# Nanobody replacements against a Listeria grayi ABM domain-containing protein

The target is an ABM domain-containing protein from Listeria grayi: MIFIQARLTVKTEKIDTFVEKAQSLIAASTAETGNVRYELVKAVDQPNVFYMLEQWQDAAAVASHNESAHFKGFSEQSAILLEANPEITLLQPLKEGNN

The starting nanobody, numbered sequentially along its chain: QVQLVESGGGLVQAGDSLRLSCAASGRIFFPGSMGWFRQALGKEREFVAVINWLEGRTYYTDSVKGRFTISRDNAKNTVYLQMNSLKPEDTAVYYCARSRNPLATEDNFGDRVDYWGQGTQVTVSS

In silico complex, binder last:
């Protein structure tokens, strides 16, 4: 089980466009084999900060996602939409699979 | 655009150690797998080592196993190659590389390299 948190800081004038394109990415990503969760959330106090919350069955599913046309297409838009590189964090459940 | 900058190369004696560094900068949408290739004069570029992003697993070409260690500092977007017990046959230009495949292995790292460094010379004299 792979958990990914991507913190996305969006250019203020591009927020509406970002949300629209992110909805297409979410729809395509949730249809992938091995996707468990793919949700966009926003920071209440920072209107241009969003998180993509992802959960994948295994590392092969993440590899497939990263090679997908919908992911590659969205990542190419990042220079136009984002103020900065995404902050990507891999997360692990405490003691899941441990020992 | 991502820029990969190698450092730490040089001229050393057989049996010495060197540590190569590769810092990634620029627009990095996701980290990817990172690693090293080398090219000796008159030869094709060959895989040396990779550390994949998702599992942190490391893979090495056979001739460097037990002597070279790859490691990664994700906070600095930097990968390192610790090269111990250097031999004259290790003489080459060492290139840092980054792959879109988050699960890169010895067999597939080169297939999806999207960024290459400029290279740093390592020369090992007898």
């Amino acid at each position: 089980m792979i958990f990914i948190q991507a913190r996305l800081t969006v250019k203020t004038e591009k927020i509406d466009t970002f949300v629209e394109k992110a909805q297409s990415l979410i729809a395509a990503s949730t249809a992938e084999t091995g996707n468990v969760r793919y949700e966009l959330v926003k920071a209440v106090d920072q209107p241009n900060v969003f998180y993509m919350l992802e959960q994948w069955q295994d590392a092969a599913a993440v590899a497939s996602h990263n090679e997908s046309a919908h992911f590659k297409g969205f990542s190419e838009q990042s220079a136009i939409l984002l103020e900065a590189n995404p902050e990507i964090t891999l997360l692990q459940p405490l003691k899941e699979g441990n020992n | 655009q991502v820029q990969l900058v190698e450092s730490g190369g040089g001229l050393v004696q057989a049996g010495d150690s060197l540590r190569l560094s590769c810092a990634a900068s620029g627009r990095i949408f996701f980290p990817g797998s990172m690693g090293w290739f080398r090219q000796a004069l008159g030869k094709e570029r060959e895989f040396v080592a990779v550390i994949n992003w998702l599992e942190g697993r490391t893979y090495y070409t056979d001739s460097v196993k037990g002597r070279f260690t790859i490691s990664r500092d994700n906070a600095k977007n930097t990968v390192y190659l610790q090269m111990n017990s250097l031999k004259p046959e290790d003489t080459a230009v060492y290139y840092c590389a980054r792959s879109r495949n988050p699960l890169a292995t010895e067999d597939n790292f080169g297939d999806r390299v999207d960024y290459w460094g400029q290279g740093t010379q390592v020369t090992v004299s007898s």

All structures and binding effects described here are computed, not measured.

## CDR1 and the neighbouring loops

The first mutant, I28T, replaces a CDR1 isoleucine that has a backbone hydrogen bond to target Asn85. Predicted affinity decreases. The model cannot place this mutant reliably, so contacts do not explain the loss.

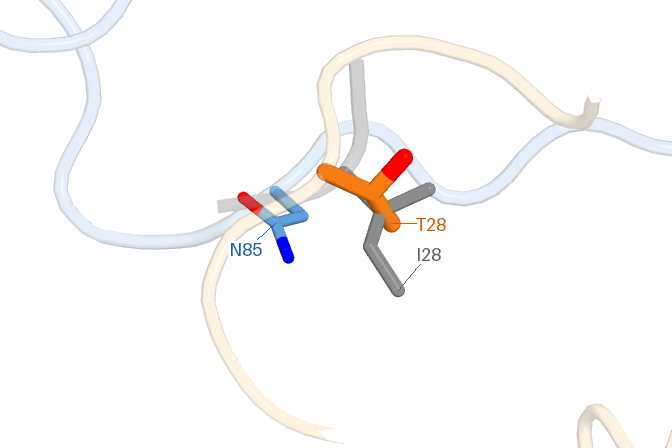
I28T beside target Asn85, with the old side chain gray, the new one orange and target residues blue. These views use one predicted model apiece and draw its polar contacts as dashes; a bond that most other predictions lack is treated as absent in the text.

I28T/P31L/R112A combines that replacement with changes at binder Pro31, which touches target Ile88, and binder Arg112, which forms a salt bridge with target Glu67. This mutant is less likely to bind, by the model. Its placement is uncertain, and the effects of P31L and R112A cannot be separated from that of I28T.

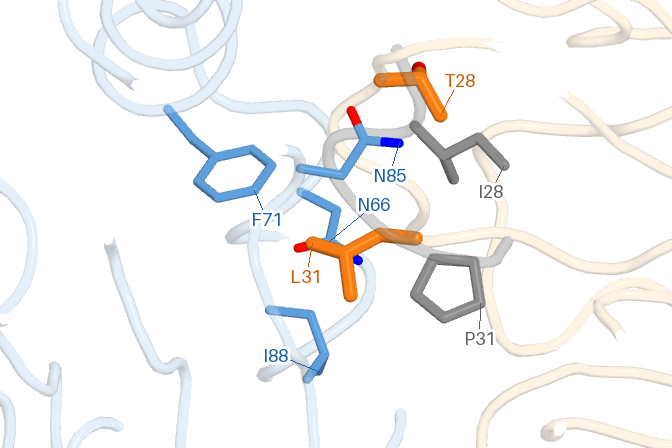
I28T/P31L laid onto the parent's pose, near target Asn66, Phe71, Asn85 and Ile88.

L103K puts lysine in place of a CDR3 leucine resting against target Ala59. The modelled interaction gets weaker. No dependable pose emerges, but a charge may be poorly suited to a spot beside alanine's methyl group.

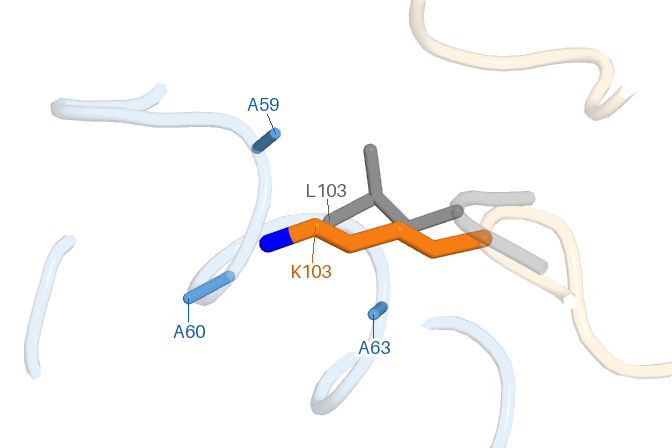
L103K with target Ala59, Ala60 and Ala63.

R27G/F30P/L54F alters binder Arg27, which touches target Ala79 near Lys11; binder Phe30, against target Asn66 and Phe71; and binder Leu54, against target Ala59, Val62 and Leu90. The calculation disfavors the combination and gives no reliable structure. Glycine and proline could disturb CDR1, or phenylalanine could crowd CDR2.

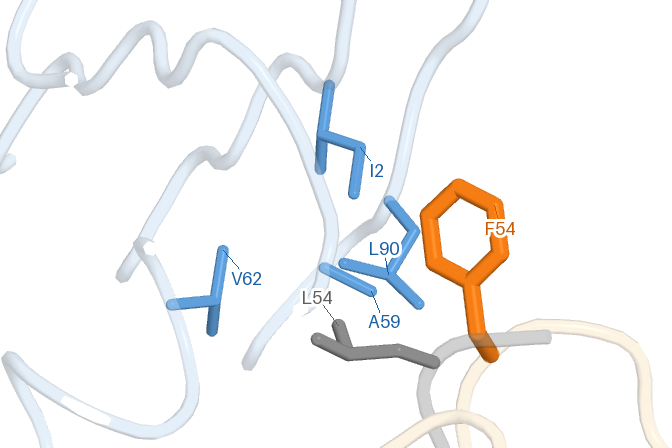
L54F among target Ile2, Ala59, Val62 and Leu90.

## Around target Asn66, Phe71 and Pro86

R27Y changes only binder Arg27, whose positive charge lies close to that of target Lys11. Predicted affinity increases, and this mutant becomes the parent sequence. The tyrosine hydrogen-bonds to target Ser78 and lies against Ser78, Ala79 and Pro86. A neutral ring probably relieves repulsion while covering this uncharged patch.

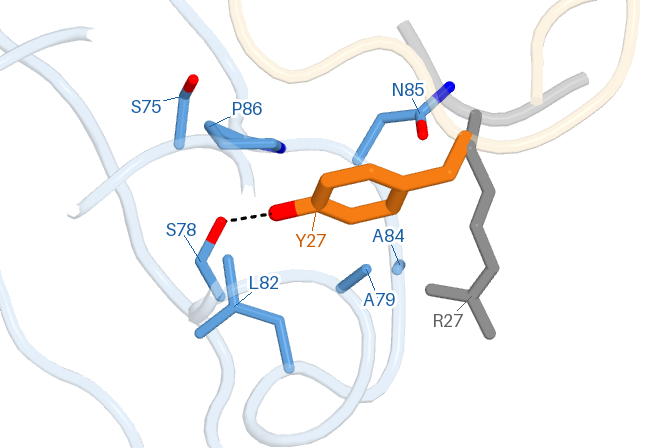
R27Y near target Ser78, Ala79 and Pro86.

R100Y replaces a CDR3 arginine that touches target Glu67 and Lys72 and has a backbone hydrogen bond to Asn66. The replacement is expected to enhance affinity and is kept. Tyrosine retains the backbone bond and meets target Phe71, while binder Asp114 gains a salt bridge with target Lys72. Removing a positive charge beside that lysine may help.

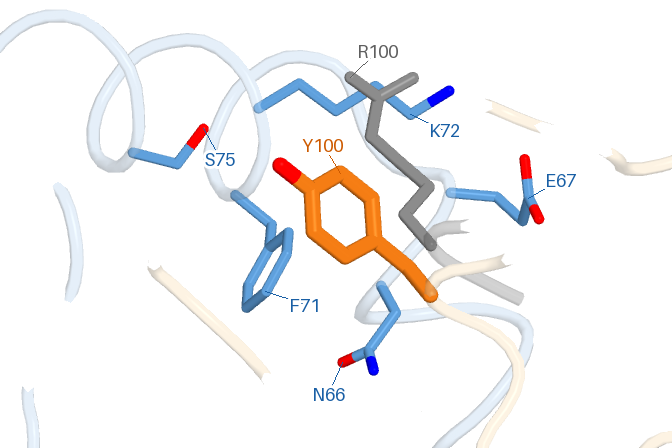
R100Y with target Asn66, Glu67, Phe71 and Lys72.

In F29L/P31Y/G56D, the outgoing Phe29 touches target Phe71, Phe74, Ser75, Ser78 and Pro86. Binder Pro31 touches target Ile88, and binder Gly56 has no lasting contact. The modelled interaction gets stronger, and all three replacements enter the parent sequence.

The nanobody shifts, and its Tyr31 settles among target Ile4, Glu54, His65, Asn66, Phe71 and Ile88, with a hydrogen bond to Glu54 and a backbone bond to Asn66. Binder Leu29 and Asp56 make no persistent contact, while Tyr27 moves onto target Phe71, Ser75 and Ile88. A ring tipped with a hydroxyl plausibly suits the partly nonpolar, partly acidic site at binder position 31, though this mutant does not isolate its contribution.

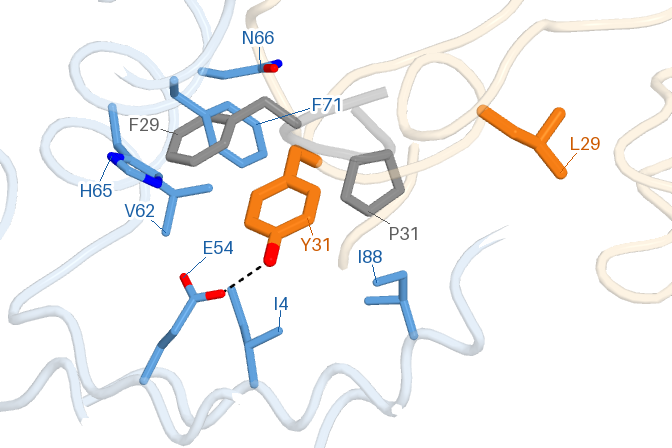
F29L/P31Y, with the old binder laid onto the new pose, near target Ile4, Glu54, Asn66, Phe71 and Ile88.

Y27D swaps in aspartate for the ring now touching target Phe71, Phe74, Ser75, Ser78, Pro86 and Ile88. Predicted affinity decreases sharply. In a shifted pose, aspartate reaches only target Ala79 and hydrogen-bonds to its backbone. A short, charged side chain seems a poor substitute for broad nonpolar contact.

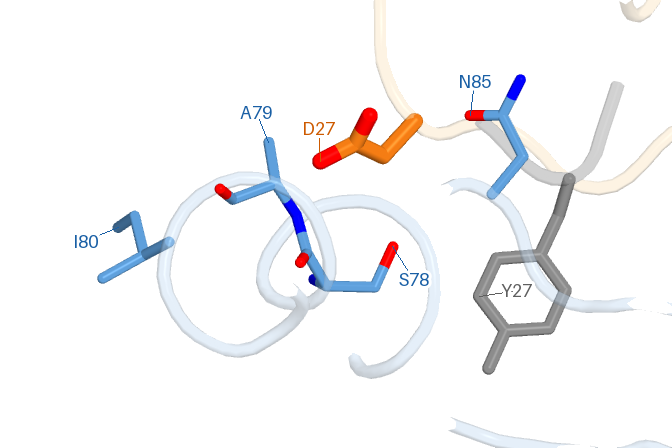
Y27D, with the old binder laid onto the new pose, near target Ser78, Ala79 and Asn85.

Y100R restores arginine where the binder's tyrosine now contacts target Asn66 and Glu67. The calculation strongly disfavors it. Arginine gains a salt bridge with target Glu67 but sits close to Lys72, and the pose moves. Repulsion and the rearranged contacts of binder Tyr27 probably outweigh the new ion pair.

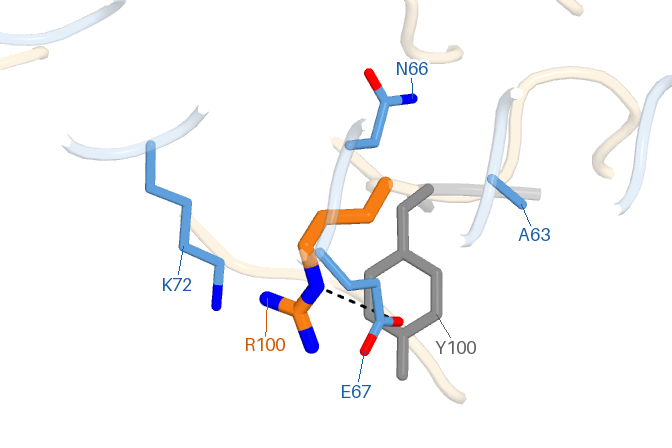
Y100R beside target Asn66, Glu67 and Lys72.

Y31H puts a smaller ring in place of the tyrosine bonded to target Glu54. By the model, the mutant is much less likely to bind. Histidine still meets target Ile4, Asn66 and Phe71 but loses Glu54, His65 and Ile88, suggesting that tyrosine's length and hydroxyl matter here.

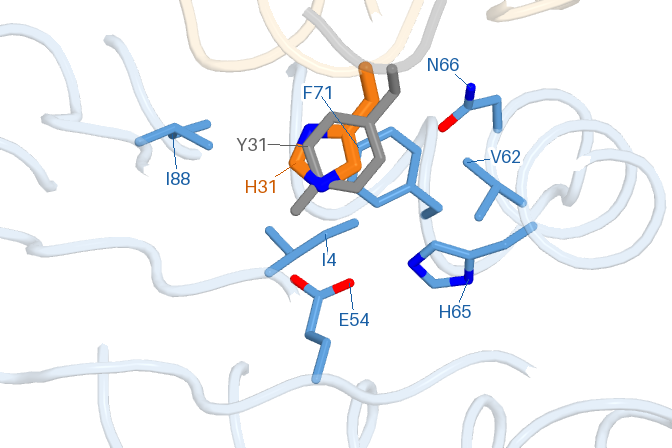
Y31H among target Ile4, Glu54, His65, Asn66, Phe71 and Ile88.

Y27R returns arginine to the position whose ring spans target Phe71, Phe74 and Pro86. The modelled interaction gets much weaker. The nanobody moves, with arginine lying along target Ala84, Asn85 and Pro86 and hydrogen-bonding to Asn85. That bond apparently cannot make up for the lost aromatic contacts.

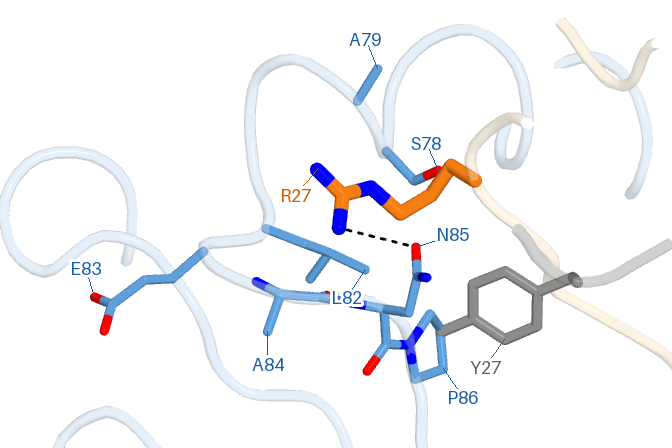
Y27R, with the old binder laid onto the new pose, near target Ala84, Asn85 and Pro86.

Y27H/Y31K replaces both CDR1 tyrosines, one against target Phe74 and Pro86, the other bonded to target Glu54. The pair is expected to reduce affinity greatly. In an altered pose, histidine touches target Lys72 and hydrogen-bonds to Glu76, while lysine forms a salt bridge with target Glu54. Neither touches target Phe71, so polar pairing again seems insufficient, though the blame cannot be divided.

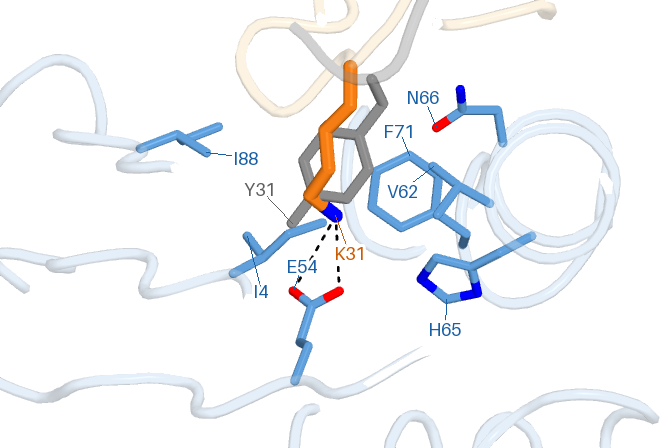
Y31K with target Ile4, Glu54, Asn66 and Ile88.

## Flanking positions in CDR1 and CDR3

G26M adds a side chain to a binder glycine that only grazes target Asn85 and Pro86. Predicted affinity decreases. Methionine reaches target Glu76, but other contacts disappear, including that of binder Tyr27 with target Phe71. The loop may depend on glycine's flexibility.

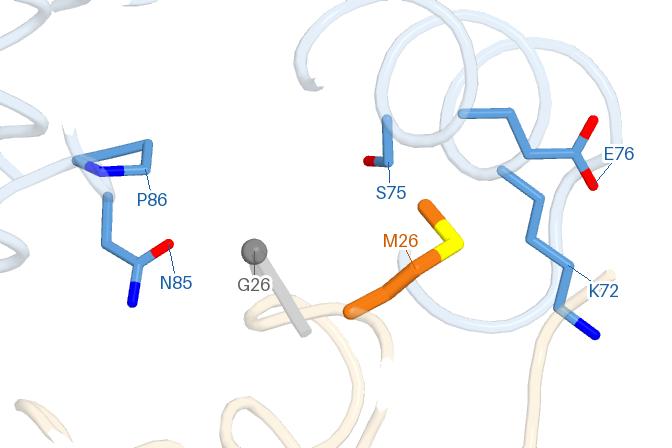
G26M near target Glu76, Asn85 and Pro86.

R98S/L103F changes binder Arg98, now hydrogen-bonded to target Asn66, and binder Leu103, against target Ala59. This mutant is heavily disfavored by the calculation. Serine makes no lasting contact, while phenylalanine meets target Ile2, Ala59 and Leu90. The pose shifts and binder Tyr31 no longer rests against target Glu54, so either replacement may be disturbing the fit of CDR1.

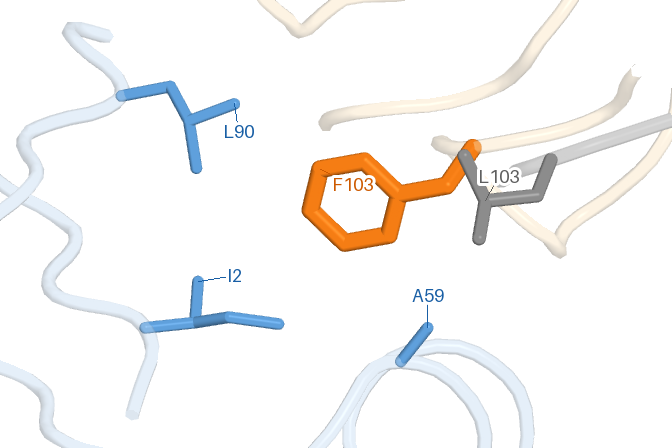
L103F with target Ile2, Ala59 and Leu90.

F30M exchanges a binder ring touching target Ile88 for a flexible chain. The modelled interaction weakens. Methionine contacts target Pro86 and Ile88, but binder Tyr31 loses target His65 and binder Arg98 loses its bond to target Asn66. The rigid ring may help hold the loop in shape.

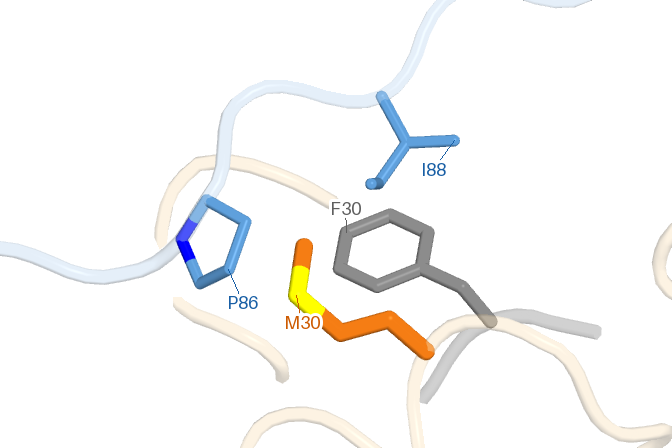
F30M beside target Pro86 and Ile88.

M34D/R112A replaces binder Met34, which has no persistent target contact, and binder Arg112, the salt-bridge partner of target Glu67. The model makes this mutant more likely to bind, and it becomes the parent sequence. Neither new residue engages the target. The pose shifts, carrying binder Tyr27 from target Phe71, Ser75 and Pro86 to Leu82, Glu83 and Ala84. These contacts do not explain the gain, and neither replacement can be credited alone.

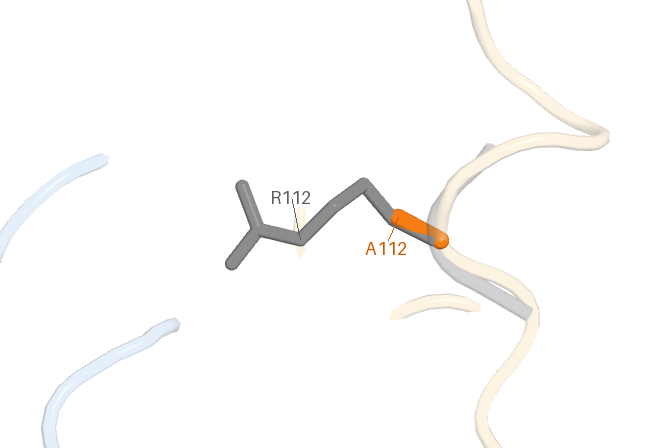
R112A, with the old binder laid onto the new pose and no target residue close enough to draw.

## The target loop from Leu82 to Asn85

Y27D, in this parent sequence, replaces a ring lying along target Leu82, Glu83, Ala84 and Asn85. Predicted affinity decreases steeply. Aspartate merely brushes target Ser75, Glu76 and Ser78. It is probably too small to cover the loop, and nearby acidic residues may repel it.

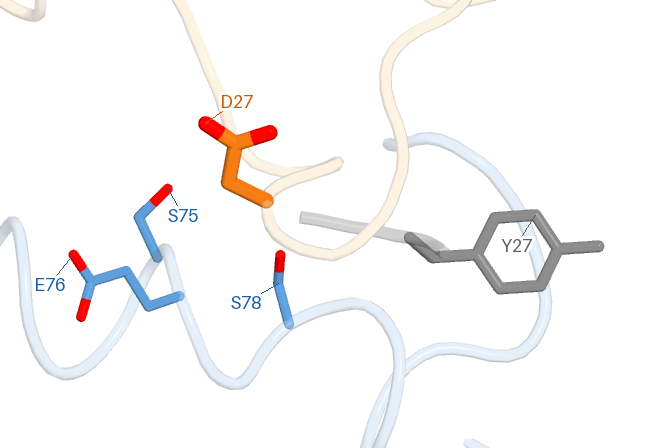
Y27D, with the old binder laid onto the new pose, near target Ser75, Glu76 and Ser78.

## The whole interface

The best design carries R27Y/F29L/P31Y/M34D/G56D/R100Y/R112A. Its predicted affinity is far above that of the starting nanobody, and its interface is modelled with confidence.

Its sequence is: QVQLVESGGGLVQAGDSLRLSCAASGYILFYGSDGWFRQALGKEREFVAVINWLEDRTYYTDSVKGRFTISRDNAKNTVYLQMNSLKPEDTAVYYCARSYNPLATEDNFGDAVDYWGQGTQVTVSS

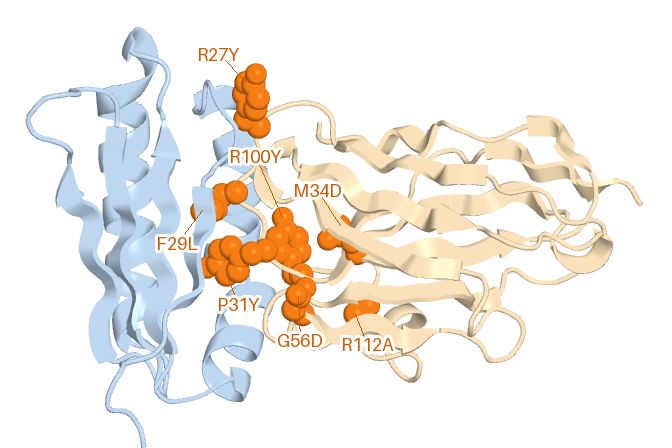
The final complex, with the target pale blue, the binder pale orange and side chains that differ from the start as orange spheres.

The predictions favor tyrosine at binder positions 27, 31 and 100, each supported by single replacements. Tyr27 covers the target loop from Leu82 to Asn85. Tyr31 hydrogen-bonds to target Glu54 while resting against Phe71 and Ile88, and Tyr100 offers a neutral ring to target Asn66, Phe71, Lys72 and Ser75.

Nonpolar side chains complete the modelled interface. Binder Leu29 now meets target Phe71, Phe74, Pro86 and Ile88; binder Trp53 and Leu54 cover target strand residues including Ile2, Ile4 and Leu90; and binder Pro102 and Leu103 rest on target Ala63 and Ala59, respectively. Binder Asp114 supplies a negative partner for target Lys72.

The calculations also favor keeping binder Gly26, Ile28 and Phe30 over the alternatives tried. They disfavor either charge at binder position 27, histidine at 31, and a positive charge at 100 or 103. In particular, they argue against giving up a well-placed tyrosine to gain a salt bridge.